# Editing an antibody Fv against a staphylococcal accessory regulator

The starting design is an antibody Fv that sits across helices, strands and loops of a Staphylococcus protein from the staphylococcal accessory regulator family. Every structure and binding outcome here is computed, and none is measured.

Target: MKLEEALIVSNEVRKAIKRKSKLSAFDYYVWSELISIYIEQDSVIYIKSFVEGISQKTKIDKMKVVTSLKKLDYIGFIHKHKSDIDERKVYLSVDKKQYELFKDLSQSVTEQLKKLH

Starting design: VH: QVQLQESGPGLVKPSETLSLTCAVSGYSISDFFSTGWIRQPPGKGLEWIGSIRINFRTKYNPSLKSRVTISVDTSKNQFSLKLSSVTAADTAVYYCAGGENIPHFFDNWGQGTLVTVSS VL: QSVLTQPPSVSAAPGQKVTISCSGSSSDLGGLLISWYQQLPGTAPKKLIYDNSKRPSGIPDRFSGSKSGTSATLGITGLQTGDEADYYCGTKYKGGGVVFGGGTKLEIK

A model of the two together, with the target as the first chain:
């Protein structure tokens, strides 16, 4: 894929995500990574380890990841929970409705990408 | 309402394979995050056997892993347990269960079915 | 590989309060979410508590859960004769493995 084509595709992806979800591309990326890891790990996910993993992989500041998670929780796309043992330990979860919402939105974005042909 | 119901032979001979089916009604099995099997020997505690997840990955109790297969048939809305090479120690009530959220495992349980391993 | 240890039995009179403990090896329980199940005689287990302290819909608030250090506790207040049952703690650890405690028989005397 040539650079010019990649830039067009990237911009159309960003627009489709914003139109369908009102999320930035980064917020959508954080959401999709959480869903993927949540399903794969099949156990509790603590915010510290998740944020560290995303920050190391993307080189983006940890506070931007934390802010993204706060937004996702506020709009109801994920749940944040405080730990009973350590009030500083926050864990993350996804319920069935949130998982279904993610699948539906991902399908909508994919369909939008097909229109680039 | 969600209902789970175990079925299968109540008597299995030693060295044979224990085979059970869990039929789910009032809910699509594909909408559980995980489904699994738990057993309870008479007068004893609960022992998790294994689970199968919404992404079809299986996890088994390490003590049983070599003898256990859990599978799902979404078209029949059923999932199953096979436990090979059984002995008297495998005599138990077998429960199937489903979970709608990963940290909140096993929200819905079947009534249980007693399987006796005896010659 | 975590083992959850519960007392074999506890007893109390109607109207009283009881606690049931669930202990693990040192740091493993500290990072885990504990569920509690009630098993009435001859019935399947029923979830009472999830995420250490939360109650499913329909569970009365006289059932409570907490976790501190490597120990979790189920509390039951206003004991009724219908509370006589076996109680199990359980948890799911990384990789999706599930473990239950040995169970505690609650006797109402």

Numbering runs sequentially along each chain. H: and L: mark the binder's heavy and light chains, and unprefixed residues belong to the target.

The heavy chain covers a helical patch around Tyr38, Ile39, Lys96 and Tyr99. The light chain meets strand residue Tyr91 and the loops carrying Val44, Tyr46 and Asp84. Both chains form salt bridges to Asp42. Each mutant is built on the best design so far, called the reference, and compared with it.

Mutant 1. Here is the predicted call for H:R53Q, H:I54F, H:K59R and L:G31D: binding is up. In CDR-H2, H:Gln53 gives up the arginine's bonds to Ile39 and Asp42, but H:Arg59 now bridges to Asp42 and hydrogen-bonds to the backbone of Ile39 and Glu40. The larger H:Phe54 rests on Lys96 as well as Tyr99. In CDR-L1, L:Asp31 keeps a backbone bond to Tyr46, adds packing there and pairs with Lys89. Added surface and complementary charge plausibly both help, though no edit is isolated. This becomes the reference.

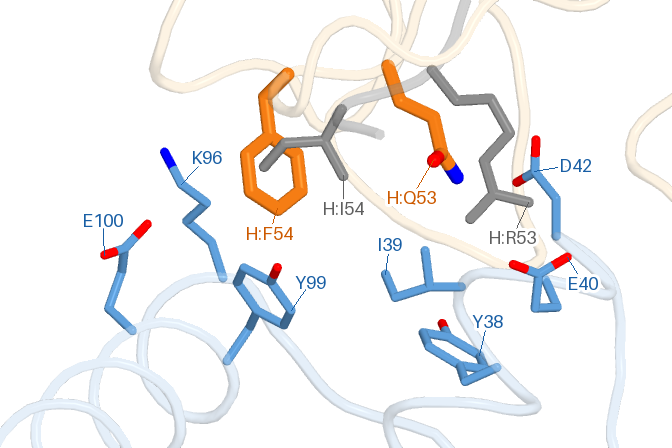
H:R53Q and H:I54F near Ile39, Asp42, Lys96 and Tyr99, with old side chains gray, new ones orange and target residues blue. These views use one predicted model apiece and draw its polar contacts as dashes; a bond that most other predictions lack is treated as absent in the text.

Mutant 2. H:F33S with L:D31L makes predicted binding much weaker. The reference packs H:Phe33, in CDR-H1, against Asp95 and Lys96, and serine offers little of that surface. Leucine cannot replace the charge that pairs L:Asp31 with Lys89. The mutant has no reliable placement on the target, so these explanations are inferred from the old contacts.

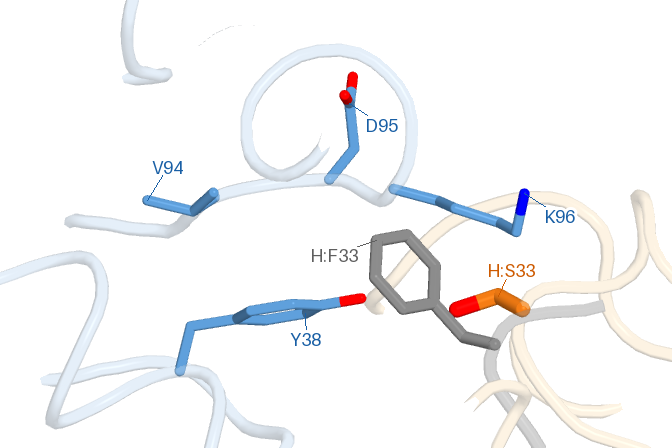
H:F33S beside Tyr38, Val94, Asp95 and Lys96.

Mutant 3. Introduced into this binder, H:D31I and L:K54S are a large predicted setback for binding. H:Asp31 forms a salt bridge with Lys96 in the reference, while L:Lys54 only grazes Asp84. Neither replacement holds a contact, and the Fv settles in a different pose. Removing two charges that complement the target may be responsible.

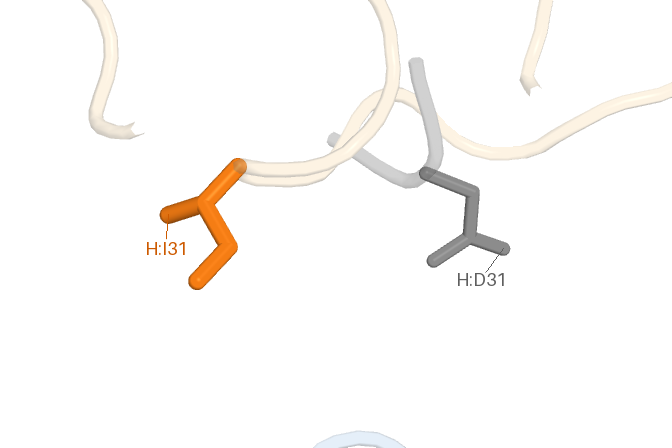
H:D31I with the old binder laid onto the new pose, where no target residue is close enough to draw.

Mutant 4. For L:D31W and L:G96Q, the computed call is that binding is far down. Tryptophan puts a bulky, neutral ring where aspartate meets Tyr46 and Lys89. L:Gly96, in CDR-L3, bonds backbone to backbone with Gln41, a close approach that may leave little room for glutamine. No dependable pose emerges to test either idea.

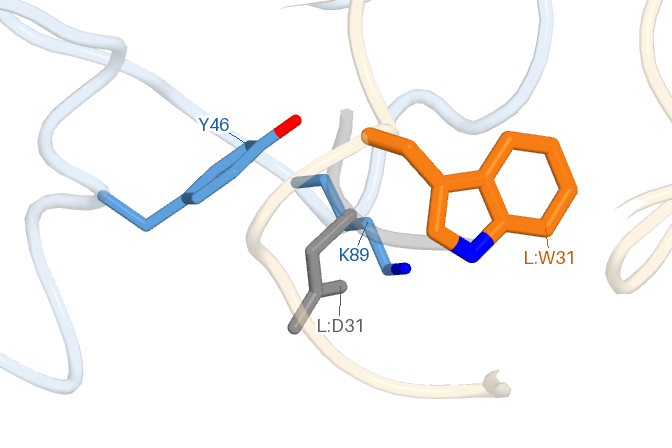
L:D31W near Tyr46 and Lys89, with the mutant laid onto the reference pose.

Mutant 5. Together, H:F33I, H:F54Y, H:I102L and L:D51N make modelled binding much weaker, leaving the pose uncertain. These edits look conservative, but each alters a contact: H:Phe33 and H:Phe54 flank Lys96, H:Ile102 in CDR-H3 lies against Tyr38, Asp42 and Ser43, and L:Asp51 hydrogen-bonds to Tyr91. Changes in shape or charge could disturb any of them.

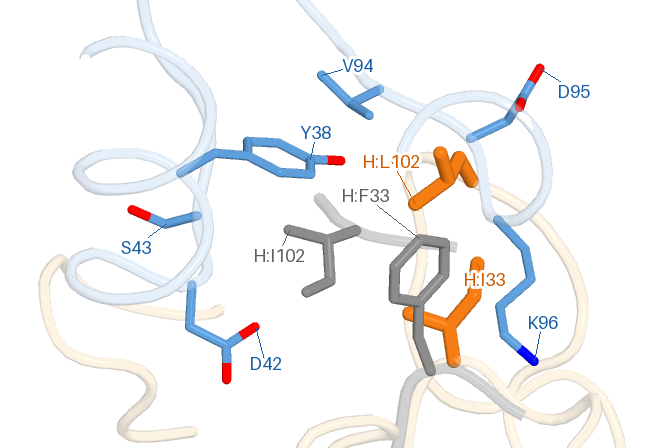
H:I102L and H:F33I near Tyr38, Asp42, Ser43 and Lys96, with the mutant laid onto the reference pose.

Mutant 6. The combination of H:Q53S, H:R59N, H:P103F and L:D51I is a large setback for predicted binding, with no convincing complex. H:Gln53 has little contact to lose, but asparagine lacks the reach and charge of H:Arg59. Phenylalanine may crowd the spot where H:Pro103 fits against Val44 and Tyr91, and isoleucine's side chain cannot accept Tyr91's hydrogen bond.

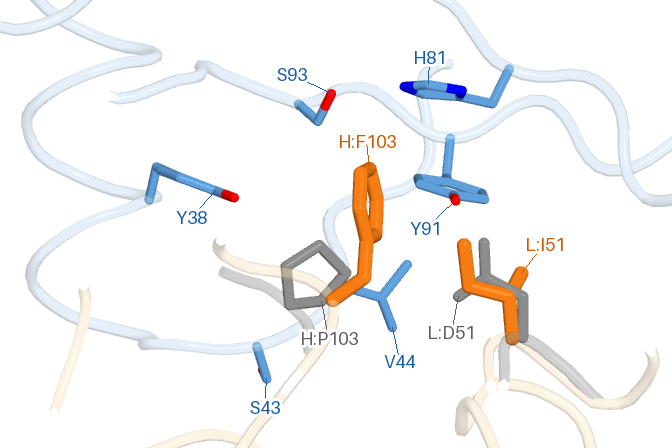
H:P103F and L:D51I near Tyr38, Val44 and Tyr91, with the mutant laid onto the reference pose.

Mutant 7. Here is the prediction for H:F33Y and L:D51V: binding is sharply down. Tyrosine adds a hydroxyl to the ring lying on Asp95 and Lys96, while valine removes the CDR-L2 carboxylate that bonds to Tyr91. No trustworthy pose results. Every L:Asp51 replacement so far accompanies a large drop, though always with other edits.

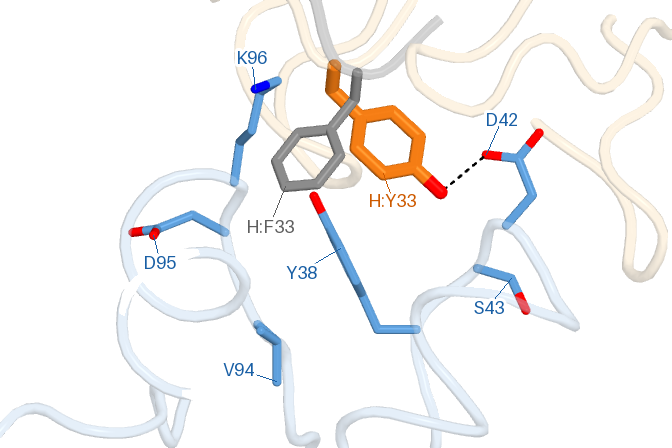
H:F33Y among Tyr38, Asp42, Asp95 and Lys96.

Mutant 8. H:S30I with H:F33L makes expected binding far weaker, and the Fv's position is unresolved. H:Ser30 bonds to Lys96 through its backbone, which isoleucine could do in principle, although a branched side chain may shift the loop. Leucine keeps H:33 hydrophobic but loses the flat ring, hinting that hydrophobicity alone is insufficient there.

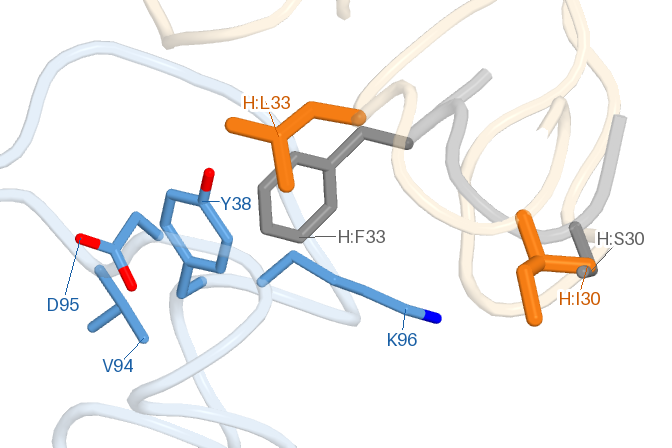
H:F33L and H:S30I near Tyr38, Val94, Asp95 and Lys96.

Mutant 9. In this binder, H:R59K, L:L33I, L:S53P and L:K94I are predicted to be a major setback for binding. Restoring lysine at H:59 brings back a residue that made no lasting contact at the start. The other edits reshape L:Leu33 against Val44 and Tyr91, remove the hydroxyl of L:Ser53, which bonds to Asp84, and shorten L:Lys94 beside Gln41. Without a credible pose, their shares remain unknown.

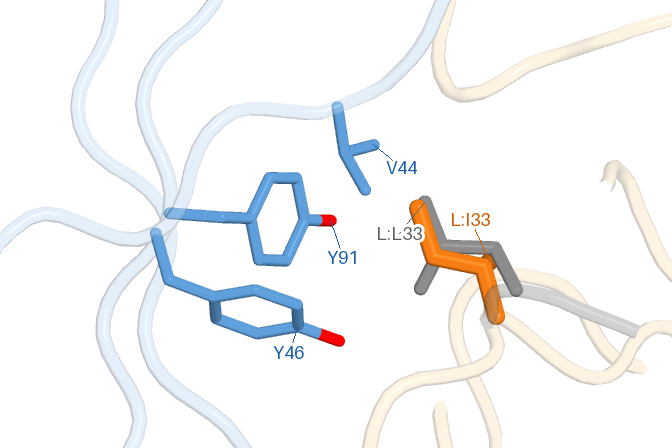
L:L33I beside Val44, Tyr46 and Tyr91.

Mutant 10. The modelled call for H:R57P and L:G95R is that binding is far down, with no well-defined docking. H:Arg57 only brushes Ile39 and Glu40, so lost contact explains little, but proline could distort CDR-H2. L:Gly95 pairs its backbone with that of Gln41, and arginine may be too bulky there despite the acidic residues nearby.

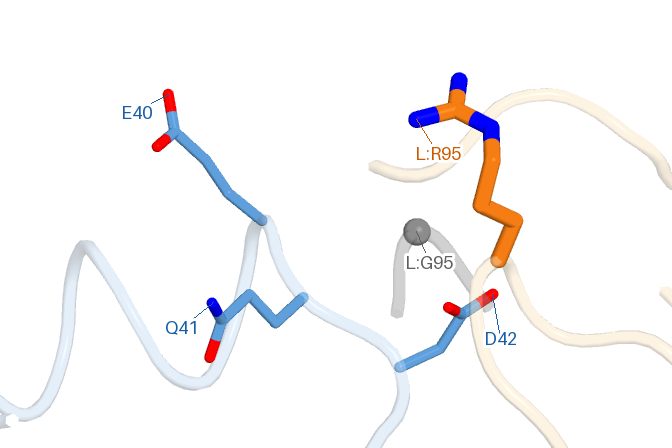
L:G95R beside Glu40, Gln41 and Asp42.

Mutant 11. L:D31L with L:G96S makes predicted binding weaker. L:Leu31 preserves both the packing and the backbone bond at Tyr46, but loses the Lys89 salt bridge. Serine at L:96 loses the backbone bond to Gln41, as does neighboring L:Gly95, and the H:Asp31 bridge to Lys96 also disappears. The drop suggests that covering Tyr46 does not make up for these polar contacts.

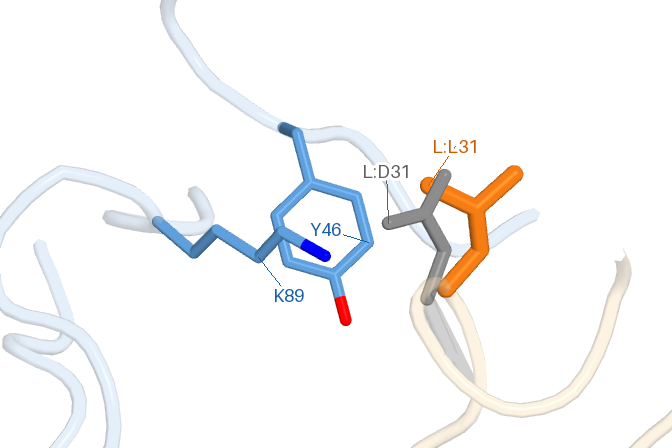
L:D31L beside Tyr46 and Lys89.

Mutant 12. Introduced together, H:S30E, H:D31E, H:F54L and H:P103G are a setback for computed binding. H:Glu30 keeps the backbone bond to Lys96, and H:Leu54 still packs against Lys96 and Tyr99. However, H:Glu31 loses the salt bridge despite keeping its charge, and H:Gly103 gives up proline's packing on Val44 and Tyr91. These losses may outweigh a new bond from H:Gln53 to the Ile39 backbone.

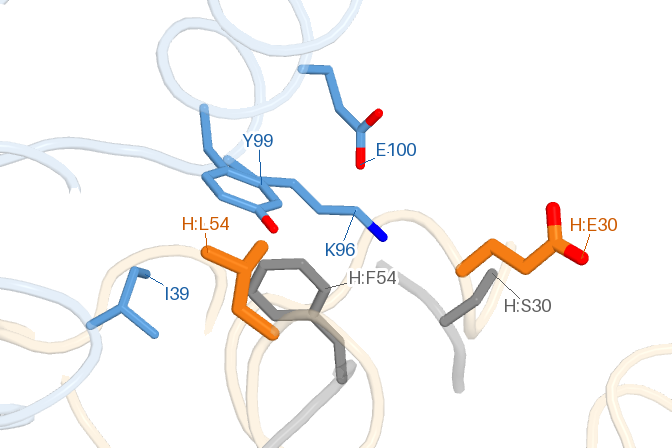
H:F54L and H:S30E near Ile39, Lys96, Tyr99 and Glu100.

Mutant 13. Here is the predicted call for H:N55H, H:I102L, L:L33N and L:K94R: binding is steeply down. H:Asn55 scarcely reaches Ile39, whereas H:Ile102 and L:Lys94 have established packing that different shapes could upset. Polar asparagine also seems a poor substitute for L:Leu33 against Val44 and Tyr91. The complex is too uncertain to show new contacts, and the reference remains mutant 1.

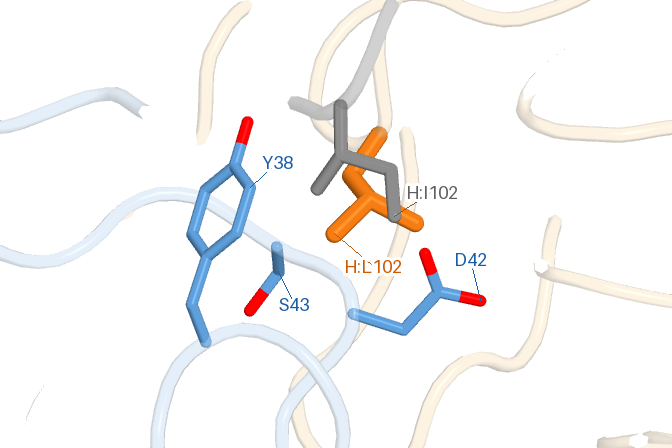
H:I102L near Tyr38, Asp42 and Ser43, with the mutant laid onto the reference pose.

Mutant 14. H:N55T with L:G30E makes predicted binding stronger. H:Thr55 trades a glancing contact with Ile39 for packing against Tyr99, which may suit its methyl group. L:Glu30 loses glycine's backbone bond to Lys89 and forms no salt bridge, so its contacts explain no gain. Elsewhere, H:Gln53 bonds to the Ile39 backbone, and L:Lys54 packs against Asp84 as L:Ser53 loses its bond there. Both edits enter the new reference.

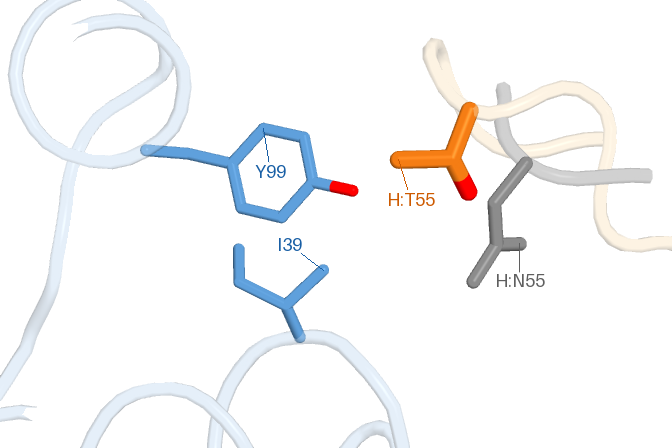
H:N55T beside Ile39 and Tyr99.

Mutant 15. Introduced into this binder, H:F33Y and H:N101Q are a predicted setback for binding. In the current reference, H:Phe33 packs against Tyr38 and Ile39. Tyrosine exchanges that packing for a hydrogen bond to the Tyr38 backbone, while H:Gln101 loses asparagine's faint contact with Tyr38. The new bond appears not to repay the lost nonpolar contact.

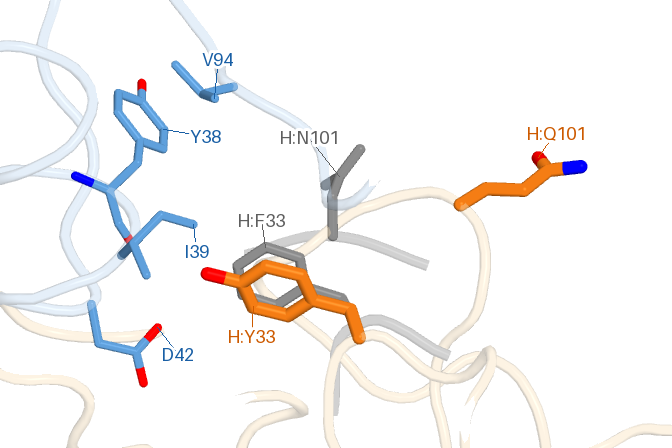
H:F33Y and H:N101Q near Tyr38, Ile39, Asp42 and Val94.

Mutant 16. For H:R59T and L:S53Y, the computed call is that binding is down. L:Tyr53 turns a marginal contact into packing along Ser83, Asp84 and Ile85, with a bond to the Asp84 backbone. But L:Lys54 loses its packing on Asp84, and short H:Thr59 loses arginine's bond to the Glu40 backbone. Extra loop coverage apparently does not compensate.

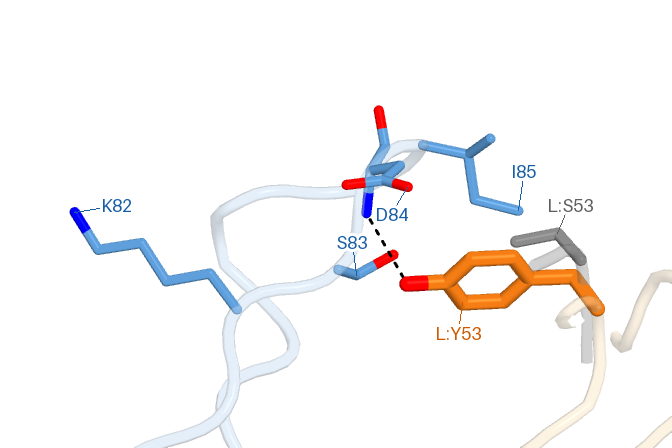
L:S53Y along Lys82, Ser83, Asp84 and Ile85.

Mutant 17. H:R57S with H:I102G makes modelled binding stronger. H:Ser57 gives up arginine's packing on Glu40. H:Gly102 only skims Tyr38, where isoleucine made a backbone bond and packed against Tyr38, Asp42 and Val44. These lost contacts do not explain the gain. Smaller side chains may let the loops settle better, which would also fit the poor showing of both H:Leu102 mutants. Both edits are kept.

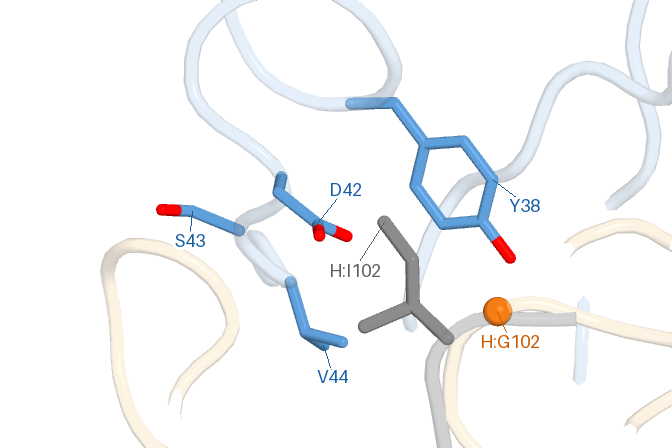
H:I102G near Tyr38, Asp42, Ser43 and Val44.

Mutant 17 is the best design overall, with a confidently modelled interface and far better predicted binding than the start. It carries H:R53Q, H:I54F, H:N55T, H:R57S, H:K59R, H:I102G, L:G30E and L:G31D.

Final design: VH: QVQLQESGPGLVKPSETLSLTCAVSGYSISDFFSTGWIRQPPGKGLEWIGSIQFTFSTRYNPSLKSRVTISVDTSKNQFSLKLSSVTAADTAVYYCAGGENGPHFFDNWGQGTLVTVSS VL: QSVLTQPPSVSAAPGQKVTISCSGSSSDLEDLLISWYQQLPGTAPKKLIYDNSKRPSGIPDRFSGSKSGTSATLGITGLQTGDEADYYCGTKYKGGGVVFGGGTKLEIK

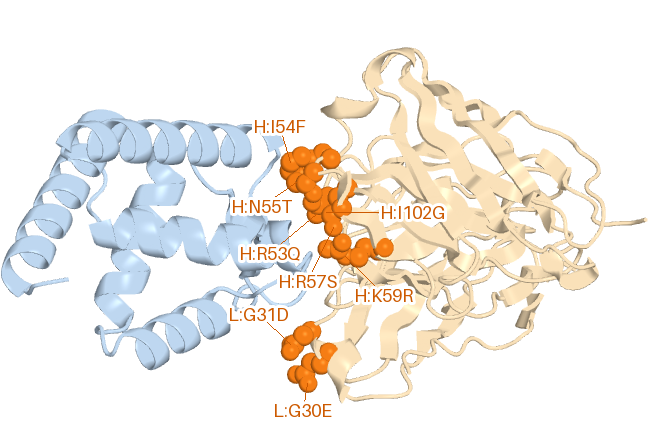
The final complex, with the target pale blue, the binder pale orange and side chains that differ from the start as orange spheres.

What does this target want? Every mutant combines edits, so the preferences are inferred. On the helices, the predictions favor nonpolar packing: H:Phe33 on Tyr38 and Ile39, H:Phe54 on Ile39, Lys96 and Tyr99, and compact H:Thr55 on Tyr99. H:Pro103 and L:Leu33 cover Val44 and Tyr91, and small residues at H:57 and H:102 are favored as a pair.

Around that core, the predictions favor well-placed polar groups: L:Asp31 for Lys89, L:Asp51 for Tyr91, L:Lys92 for Asp42, and the long side chains of H:Gln53, H:Arg59 and L:Lys54 for the backbone at Ile39, Glu40 and Lys82. Glycines at L:95 and L:96 seem to let CDR-L3 pair closely with the backbone of Gln41 and Asp42.

They argue against replacing H:Phe33 or H:Arg59, neutralizing the light-chain aspartates at L:31 and L:51, adding side chains to those glycines, or putting proline into CDR-H2 or CDR-L2 at the positions tried. They also caution against assuming that a conservative swap is harmless, or that more contact means stronger predicted binding.